# Nanobody design against cytochrome c oxidase subunit II

The target is cytochrome c oxidase subunit II from Cellvibrionales.

Target sequence: MTFKRLLAISGLALCGLNTHAEPAYQACAVCHGANGEGNPAMHAPALAGQSAGYLARQLQHFRSGVRGSHPQDTYGAQMKPMASTLADDAAVKRVADYLAQLPRHNTAANIEADADAGYKQYNMKCGACHGQKGVGNEALNAPALVGVGDAYLNRQMANFKAGIRGSDPKDKFGRQMKMMAATVSDAELQQILAYLNQQN

Starting nanobody, numbered sequentially along the chain: QVQLQESGGGLVQAGGSLRLSCAASGTIDSIYRMGWYRQAPGKEREFVATIDDEGDEYYADSVKGRFTISRDNAKNTVYLQMNSLKPEDTAVYYCAVITLGPNAGLYWGQGTQVTVSS

This is the structural model for those sequences.
Amino acid sequence: MTFKRLLAISGLALCGLNTHAEPAYQACAVCHGANGEGNPAMHAPALAGQSAGYLARQLQHFRSGVRGSHPQDTYGAQMKPMASTLADDAAVKRVADYLAQLPRHNTAANIEADADAGYKQYNMKCGACHGQKGVGNEALNAPALVGVGDAYLNRQMANFKAGIRGSDPKDKFGRQMKMMAATVSDAELQQILAYLNQQN
Amino acid sequence: QVQLQESGGGLVQAGGSLRLSCAASGTIDSIYRMGWYRQAPGKEREFVATIDDEGDEYYADSVKGRFTISRDNAKNTVYLQMNSLKPEDTAVYYCAVITLGPNAGLYWGQGTQVTVSS
């Protein structure tokens, strides 16, 4: 008696593409993109692949007014009411963790500056905290600088230099960046950004 | 104008301990942060541990619970106590110091070799 051969029909593999959209991120996507890719036209940086600790801390700083309260921080002021739509610390954590798991986007642009000089300046002034290739360091609370966007980085460095960002006593790591931003000239910053664009 | 001198490296068997020291000298107004980085052959320099002027300590995940950083502000010296050493800890260890004031900046030592045999 021969057994009937049953063709085993393998079930559809449906799970390999699941990235569960975080409901608390849905309003953020209007400016920061559905995949956290940012939007330079809206002055919204890329968030995908960023340090979860950094994102959570920035959201808390916007919610509390530690960041975005200075009269000259036009785009930071827009983030204060948006961060306040997050009801509690658990919602902040869910959004930060969700964004940190997304693939980083290539945000490189052409910058006409000496990238070799930029490498030297970056390693001297930035790389100890932000990593040699600008990917950040969670243990140091230092965000990624690649995959963020040049316009945003330029604006944040200007804001740090001017005390628009990093002056609040509750912003320990922002105060460190304010001190370090003062050691970087505008010309050196363009060189550094040229280097970082090569790392995207 | 800031000079860094590391010491305390060497050869040790797996499971052993070493204590690194780094003394900063020269024209120093104040020291904001002192720390340790390491570079294995063919790899990028990576963060190990740092301690700031408020005494807050930061560690790479790979060394948490095994390494302890401390500083002596009177001597401008940072220490790294390395316990339960593994072959993966083999590297050149570099001291790094962030200073404030007229000579503000990030300064690096010359490095000290740590070799952990299996």
């Amino acid at each position: 008696m021969t057994f009937k051969r049953l063709l085993a029909i393998s079930g559809l593999a449906l799970c390999g593409l699941n990235t569960h959209a975080e409901p608390a991120y849905q309003a953020c996507a209007v400016c920061h993109g559905a995949n956290g890719e940012g939007n330079p036209a809206m002055h919204a940086p890329a968030l995908a692949g960023q340090s979860a600790g950094y994102l959570a801390r920035q959201l808390q700083h916007f919610r509390s007014g530690v960041r975005g309260s200075h009269p000259q921080d036009t785009y930071g002021a827009q983030m204060k009411p948006m961060a306040s739509t997050l009801a509690d610390d658990a919602a902040v954590k869910r959004v930060a963790d969700y964004l940190a798991q997304l693939p980083r986007h290539n945000t490189a642009a052409n910058i006409e500056a000496d990238a070799d000089a930029g490498y030297k300046q970056y390693n001297m002034k930035c790389g100890a905290c932000h990593g040699q290739k600008g990917v950040g360091n969670e243990a140091l609370n230092a965000p990624a600088l690649v995959g963020v966007g040049d316009a945003y980085l330029n604006r944040q460095m200007a804001n740090f230099k001017a005390g628009i960002r990093g002056s609040d006593p509750k912003d320990k790591f922002g105060r460190q960046m304010k001190m370090m931003a003062a050691t970087v000239s505008d010309a050196e910053l363009q060189q550094i950004l040229a280097y970082l664009n090569q790392q995207n | 104008q800031v000079q860094l001198q590391e010491s305390g490296g060497g050869l040790v068997q797996a499971g052993g301990s070493l204590r690194l020291s780094c003394a900063a000298s020269g024209t120093i107004d104040s020291i904001y942060r002192m720390g340790w980085y390491r570079q294995a052959p063919g790899k990028e320099r990576e963060f190990v541990a740092t301690i700031d002027d408020e005494g807050d300590e930061y560690y790479a995940d790979s060394v948490k619970g095994r390494f302890t950083i401390s500083r002596d502000n009177a001597k401008n010296t940072v220490y790294l106590q390395m316990n339960s050493l593994k072959p993966e800890d083999t590297a050149v260890y570099y001291c790094a110091v962030i200073t404030l004031g007229p000579n503000a900046g990030l300064y690096w030592g010359q490095g000290t070799q740590v070799t952990v045999s299996s």

All structures and outcomes described here are computed predictions, and none has been measured.

## CDR1 and CDR2 around Gln176 and Lys172

The first candidate makes three replacements in the starting binder: Y32M, R33Y and D56Q. In CDR1, Tyr32 rests against the target's Gln176 and Met179, and Arg33 hydrogen bonds to Gln176. In CDR2, Asp56 forms a salt bridge with the target's Lys172. When these replacements are applied, contact with the target is predicted to weaken. The candidate cannot be placed reliably on the target, so its contacts are unknown. Giving up both a hydrogen bond and a charge pair is a plausible cause, but the effects cannot be separated. The starting design remains the template, the best design so far and the basis for the next candidate.

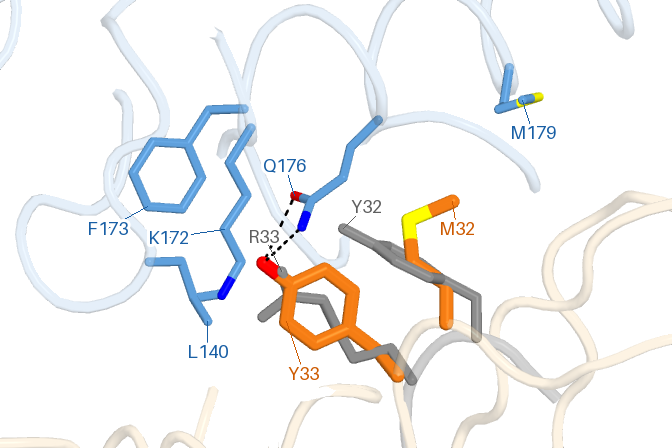
Y32M and R33Y near the target's Lys172, Gln176 and Met179, with old side chains in gray, new ones in orange and target residues in blue. In every panel, a dashed line is a polar contact in that particular model; a bond that most other predictions lack is treated as absent in the text.

R33E and D56N alter the same Arg33 bond to Gln176 and Asp56 bridge to Lys172. This variant is expected to bind the target worse, and it is not kept. Again, no dependable binding arrangement emerges. Glutamate reverses the charge at position 33, and asparagine keeps aspartate's shape without its charge, so either could be responsible.

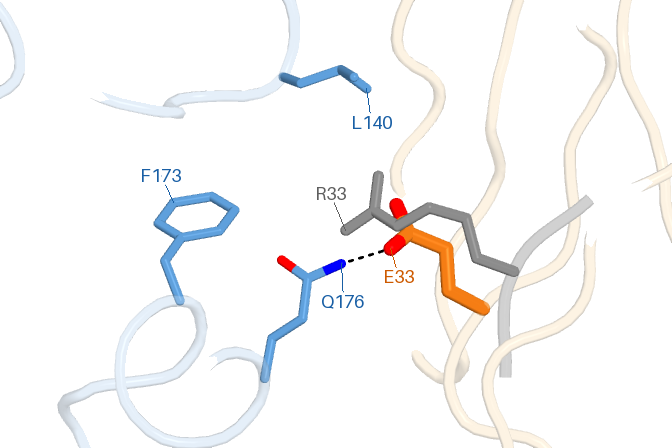
R33E with the target's Leu140, Phe173 and Gln176.

## CDR3, CDR1 and CDR2 along the target's helices

L106A shortens a CDR3 leucine that lies against the target's Met124 and Ala128. Applied to this binder, it yields predicted binding about equal to the template's, and the template stays. Ala106 makes a backbone-to-backbone hydrogen bond with Met124, while the binder's Tyr32 reaches Met180 and its Ala104 meets Thr183 on the target. These gains may offset the lost leucine packing.

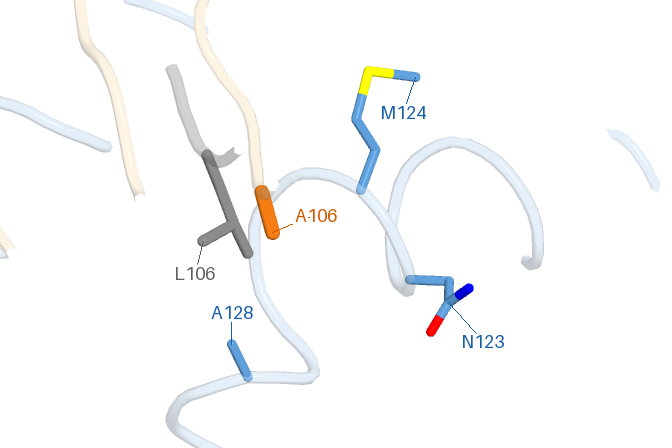
L106A beside the target's Asn123, Met124 and Ala128.

The next candidate carries Y32M alone, replacing the ring that sits against the target's Gln176 and Met179. The change helps predicted binding, and this candidate becomes the template. Met32 keeps both contacts and adds Met180. A flexible nonpolar chain probably fits among the target's methionines better than a rigid ring does. This also suggests that the first candidate's loss came from its replacements at positions 33 and 56.

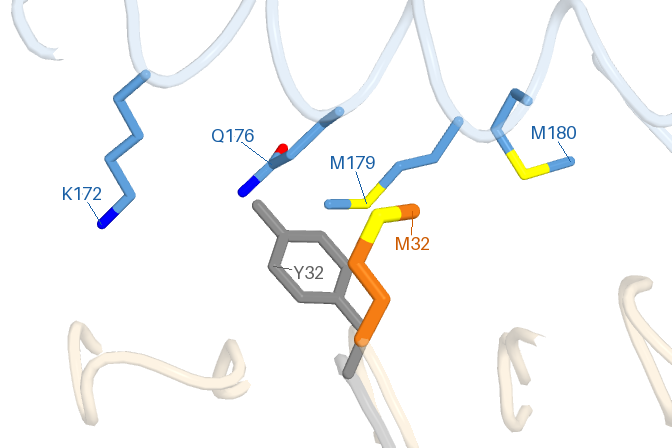
Y32M among the target's Gln176, Met179 and Met180.

R33G and D56F replace the binder residues that pair with Gln176 and Lys172, respectively. Together they sharply weaken predicted binding, so the template is unchanged. The model finds no trustworthy placement for the candidate. Glycine has no side chain to offer Gln176, and phenylalanine cannot form a salt bridge, though the share due to each is unknown.

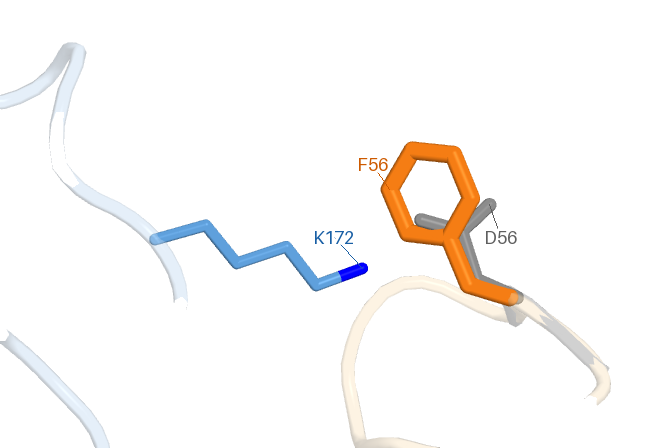
D56F near the target's Lys172, with the variant overlaid on the earlier design's pose.

L100V and L106A trim two CDR3 leucines: Leu100 touches the target's Met179, and Leu106 touches Met124 and Ala128. Their combined effect on predicted binding is positive, and both enter the template. Val100 still meets Met179, and Ala106 again bonds to the backbone of Met124. The binder's Ile98 trades Met180 for Ala128, and Ala104 gains Thr183. The smaller side chains may let the loop settle differently against the helices. L106A alone made little difference on the earlier template, so the gain may come from Val100 or from the combination.

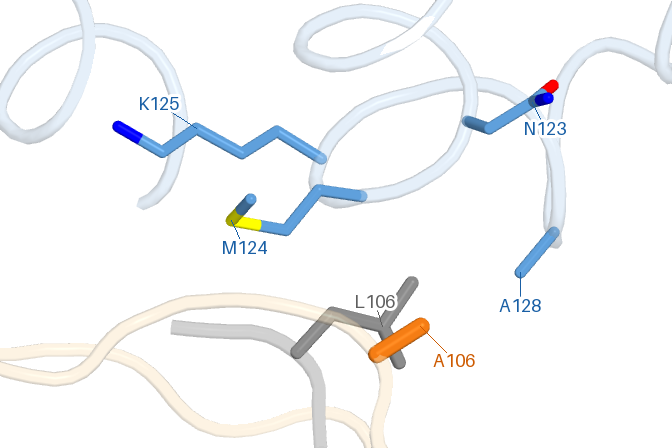
L106A with the target's Asn123, Met124, Lys125 and Ala128.

## The patch around Lys172, Phe173 and Gln176

E54D shortens a CDR2 glutamate that forms salt bridges with the target's Lys172 and Arg175. When it is applied, modelled binding stays about the same, and the template keeps Glu54. Asp54 makes both bridges, which suggests that the negative charge matters more here than the length of the side chain.

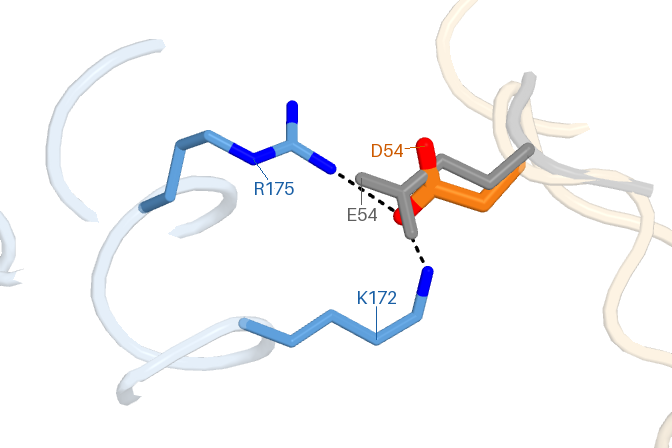
E54D facing the target's Lys172 and Arg175.

E54W replaces that same bridging glutamate, and it comes with T99I, at a CDR3 threonine that only grazes the target's Met180. This candidate is predicted to bind worse and is set aside. Trp54 leans against Lys172, but both of the position's salt bridges are gone, while Ile99 remains at the margin of Met180. The missing charge is the likelier cause, although the pair does not isolate it.

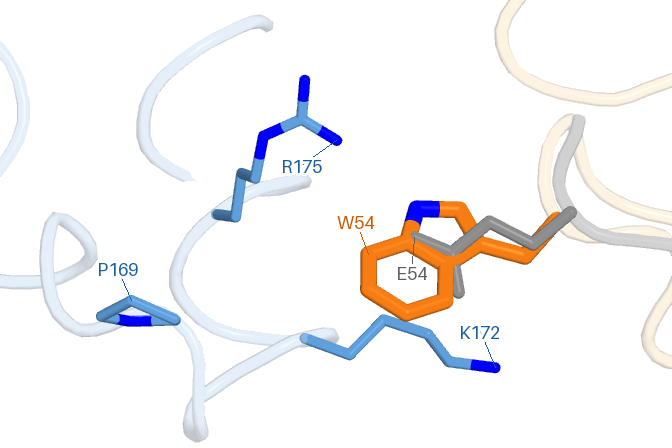
E54W near the target's Pro169, Lys172 and Arg175.

Y58V replaces a CDR2 tyrosine that lies against the target's Phe173, and V100L restores leucine at the CDR3 contact with Met179. Applied together, they yield a far looser binder in the prediction, and neither is kept. The candidate's position on the target is too uncertain to show contacts. Earlier templates bind in the model with Leu100, so suspicion falls mainly on Val58, which lacks the reach and flat face of an aromatic ring.

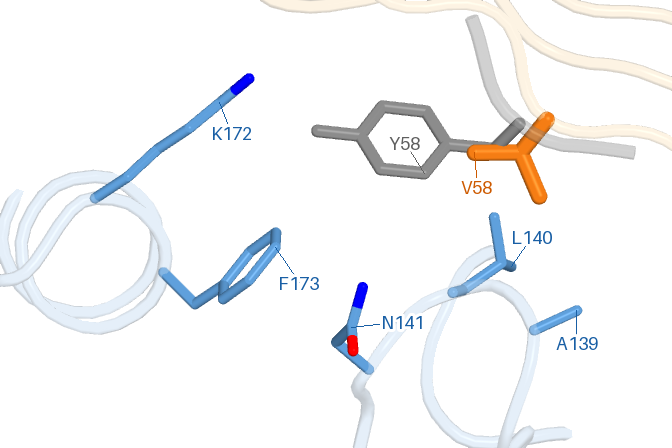
Y58V with the target's Ala139, Leu140, Asn141, Lys172 and Phe173.

R33V changes only the CDR1 arginine that hydrogen bonds to the target's Gln176. The change hurts predicted binding, so Arg33 stays. Val33 has no consistent contact with the target, probably because it is short and its side chain cannot donate a hydrogen bond. This shows a cost for replacing Arg33 alone, but leaves open how much Asp56 contributed to the earlier combined losses.

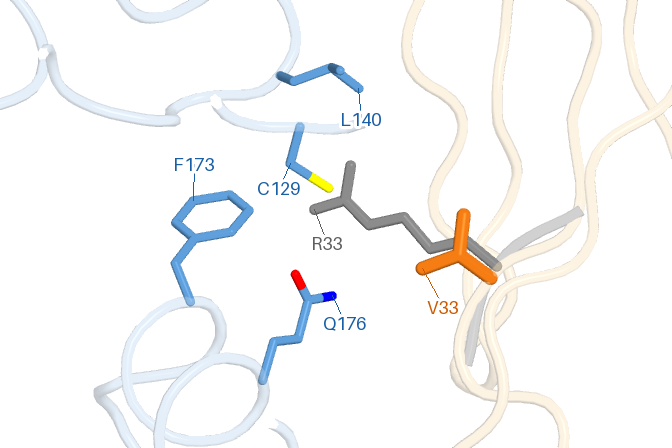
R33V with the target's Cys129, Leu140, Phe173 and Gln176.

E54G removes the CDR2 side chain that bridges to Lys172 and Arg175. It weakens computed binding and is not carried forward. Gly54 only brushes Lys172. Since aspartate is tolerated, while the glycine and tryptophan candidates both fall behind, the simplest reading is that this position needs an acid.

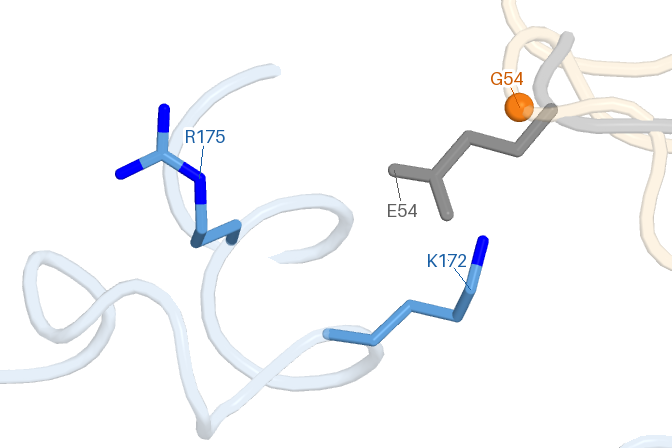
E54G beside the target's Lys172 and Arg175.

D52L replaces another CDR2 acid that forms a salt bridge with the target's Lys172. Its effect on predicted binding is strongly negative, and the template keeps Asp52. No reliable complex is found. Leucine branches much as aspartate does but is nonpolar, so it probably leaves the lysine without a key partner. The loss is larger than that from E54G, which suggests that the acids around Lys172 are not equally dispensable.

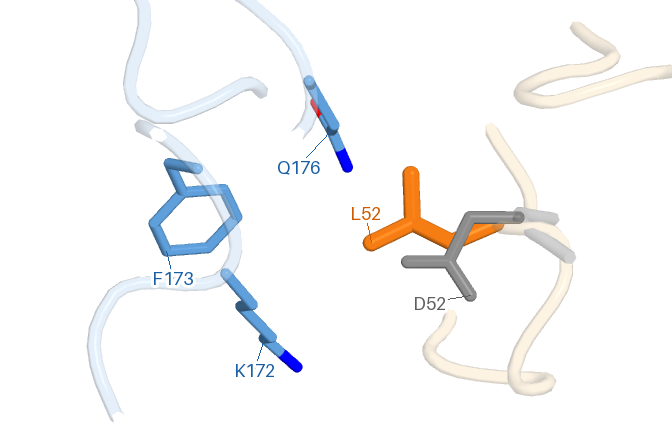
D52L near the target's Lys172, Phe173 and Gln176.

## Nonpolar contacts and the neighbouring charge pairs

M32L replaces the CDR1 methionine, which in the current template touches the target's Gln176 and Met179. When it is applied, contact with the target is predicted to strengthen, and Leu32 joins the template. It keeps both contacts and reaches Met180, while the neighbouring Arg33 now rests against the target's Cys129. Leucine may offer the same nonpolar fit as methionine with less flexibility to lose on binding.

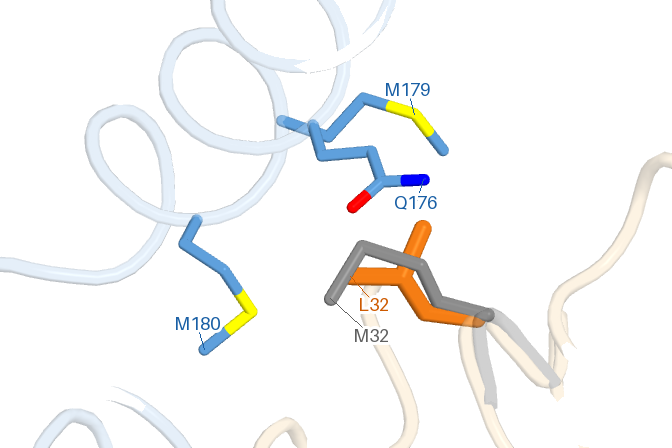
M32L against the target's Gln176, Met179 and Met180.

Y58D puts an acid in place of the binder's ring against Phe173. This variant is expected to bind worse, so Tyr58 remains. Asp58 loses Phe173 and makes only glancing contact with the target's Ala139, Leu140 and Asn141. Elsewhere in the binder, Arg33 loses Cys129, and Glu54 still touches Lys172 but no longer forms a salt bridge with it. The ring therefore seems to help seat the surrounding interface, in keeping with the result for the Val58 candidate.

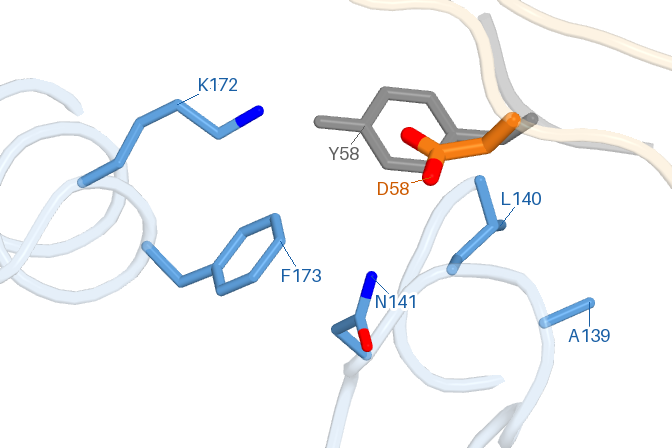
Y58D with the target's Ala139, Leu140, Asn141, Lys172 and Phe173.

The next candidate combines E54D, T99L and A104P. In CDR2, Glu54 bridges to the target's Lys172 and Arg175. In CDR3, Thr99 skims Met180 and Ala104 touches Thr183. Applied together, the replacements yield a tighter predicted binder, and all three are kept. Asp54 holds both bridges, Leu99 is still peripheral to Met180, and Pro104 still meets Thr183, so these contacts do not explain the gain. E54D alone was neutral on an earlier template, which points tentatively to CDR3, where proline could stiffen the loop. No candidate tests T99L or A104P separately.

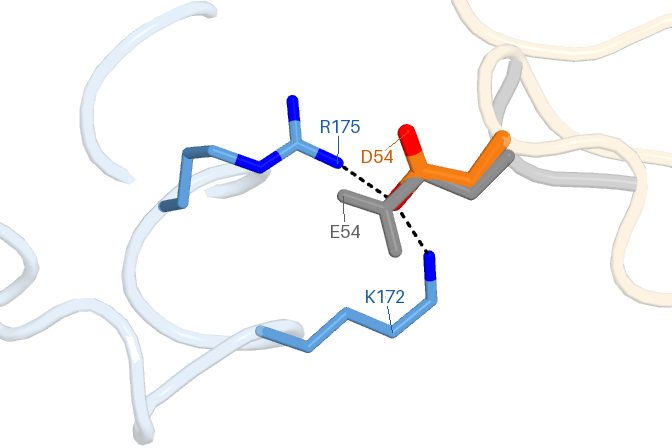
E54D with the target's Lys172 and Arg175.

## What the target wants from a binder

That last candidate is the best overall. It differs from the start by Y32L, E54D, T99L, L100V, A104P and L106A. It is predicted to bind far better than the starting design, with moderate confidence in the modelled interface.

Final nanobody sequence: QVQLQESGGGLVQAGGSLRLSCAASGTIDSILRMGWYRQAPGKEREFVATIDDDGDEYYADSVKGRFTISRDNAKNTVYLQMNSLKPEDTAVYYCAVILVGPNPGAYWGQGTQVTVSS

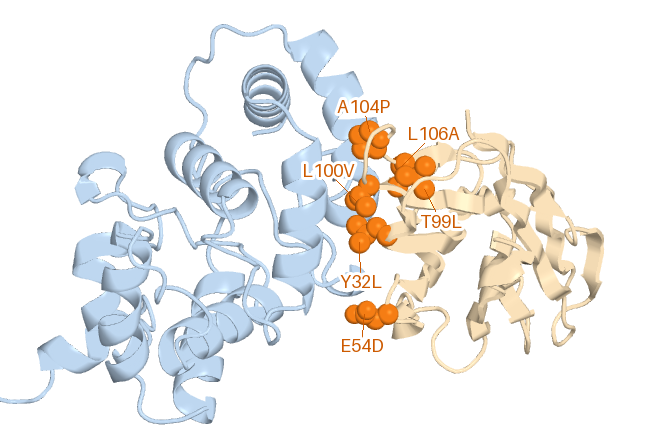
The whole final complex, with the target in pale blue, the binder in pale orange and side chains that differ from the start as orange spheres.

The predictions favor an acidic CDR2 facing the target's Lys172 and Arg175. In the final design, the binder's Asp52, Asp54 and Asp56 pair with Lys172, while Asp53 and Asp54 pair with Arg175. Asp52, which also hydrogen bonds to Gln176, is especially sensitive, and position 54 accepts either acid. Keeping Asp56 is prudent, though it is only ever replaced alongside Arg33. Beside these charges, the predictions favor the long, hydrogen-bonding Arg33 at the target's Gln176 and the aromatic Tyr58 against Phe173.

Near the target's Met179 and Met180, the favored side chains are aliphatic: leucine over methionine over tyrosine at binder position 32, and probably valine at 100. The rest of CDR3 contributes Ile98 against Ala128, Pro104 against Thr183 and a backbone bond from Ala106 to Met124, though their individual value is not established. The framework contacts are untested: Tyr37 with the target's Ala128, Glu44 with Lys133, and Phe47 with Ala139 and Leu140.

The replacements to avoid, according to the predictions, are those that remove the charge at binder positions 52 or 54, take away Arg33, or exchange the ring at 58 for a small side chain.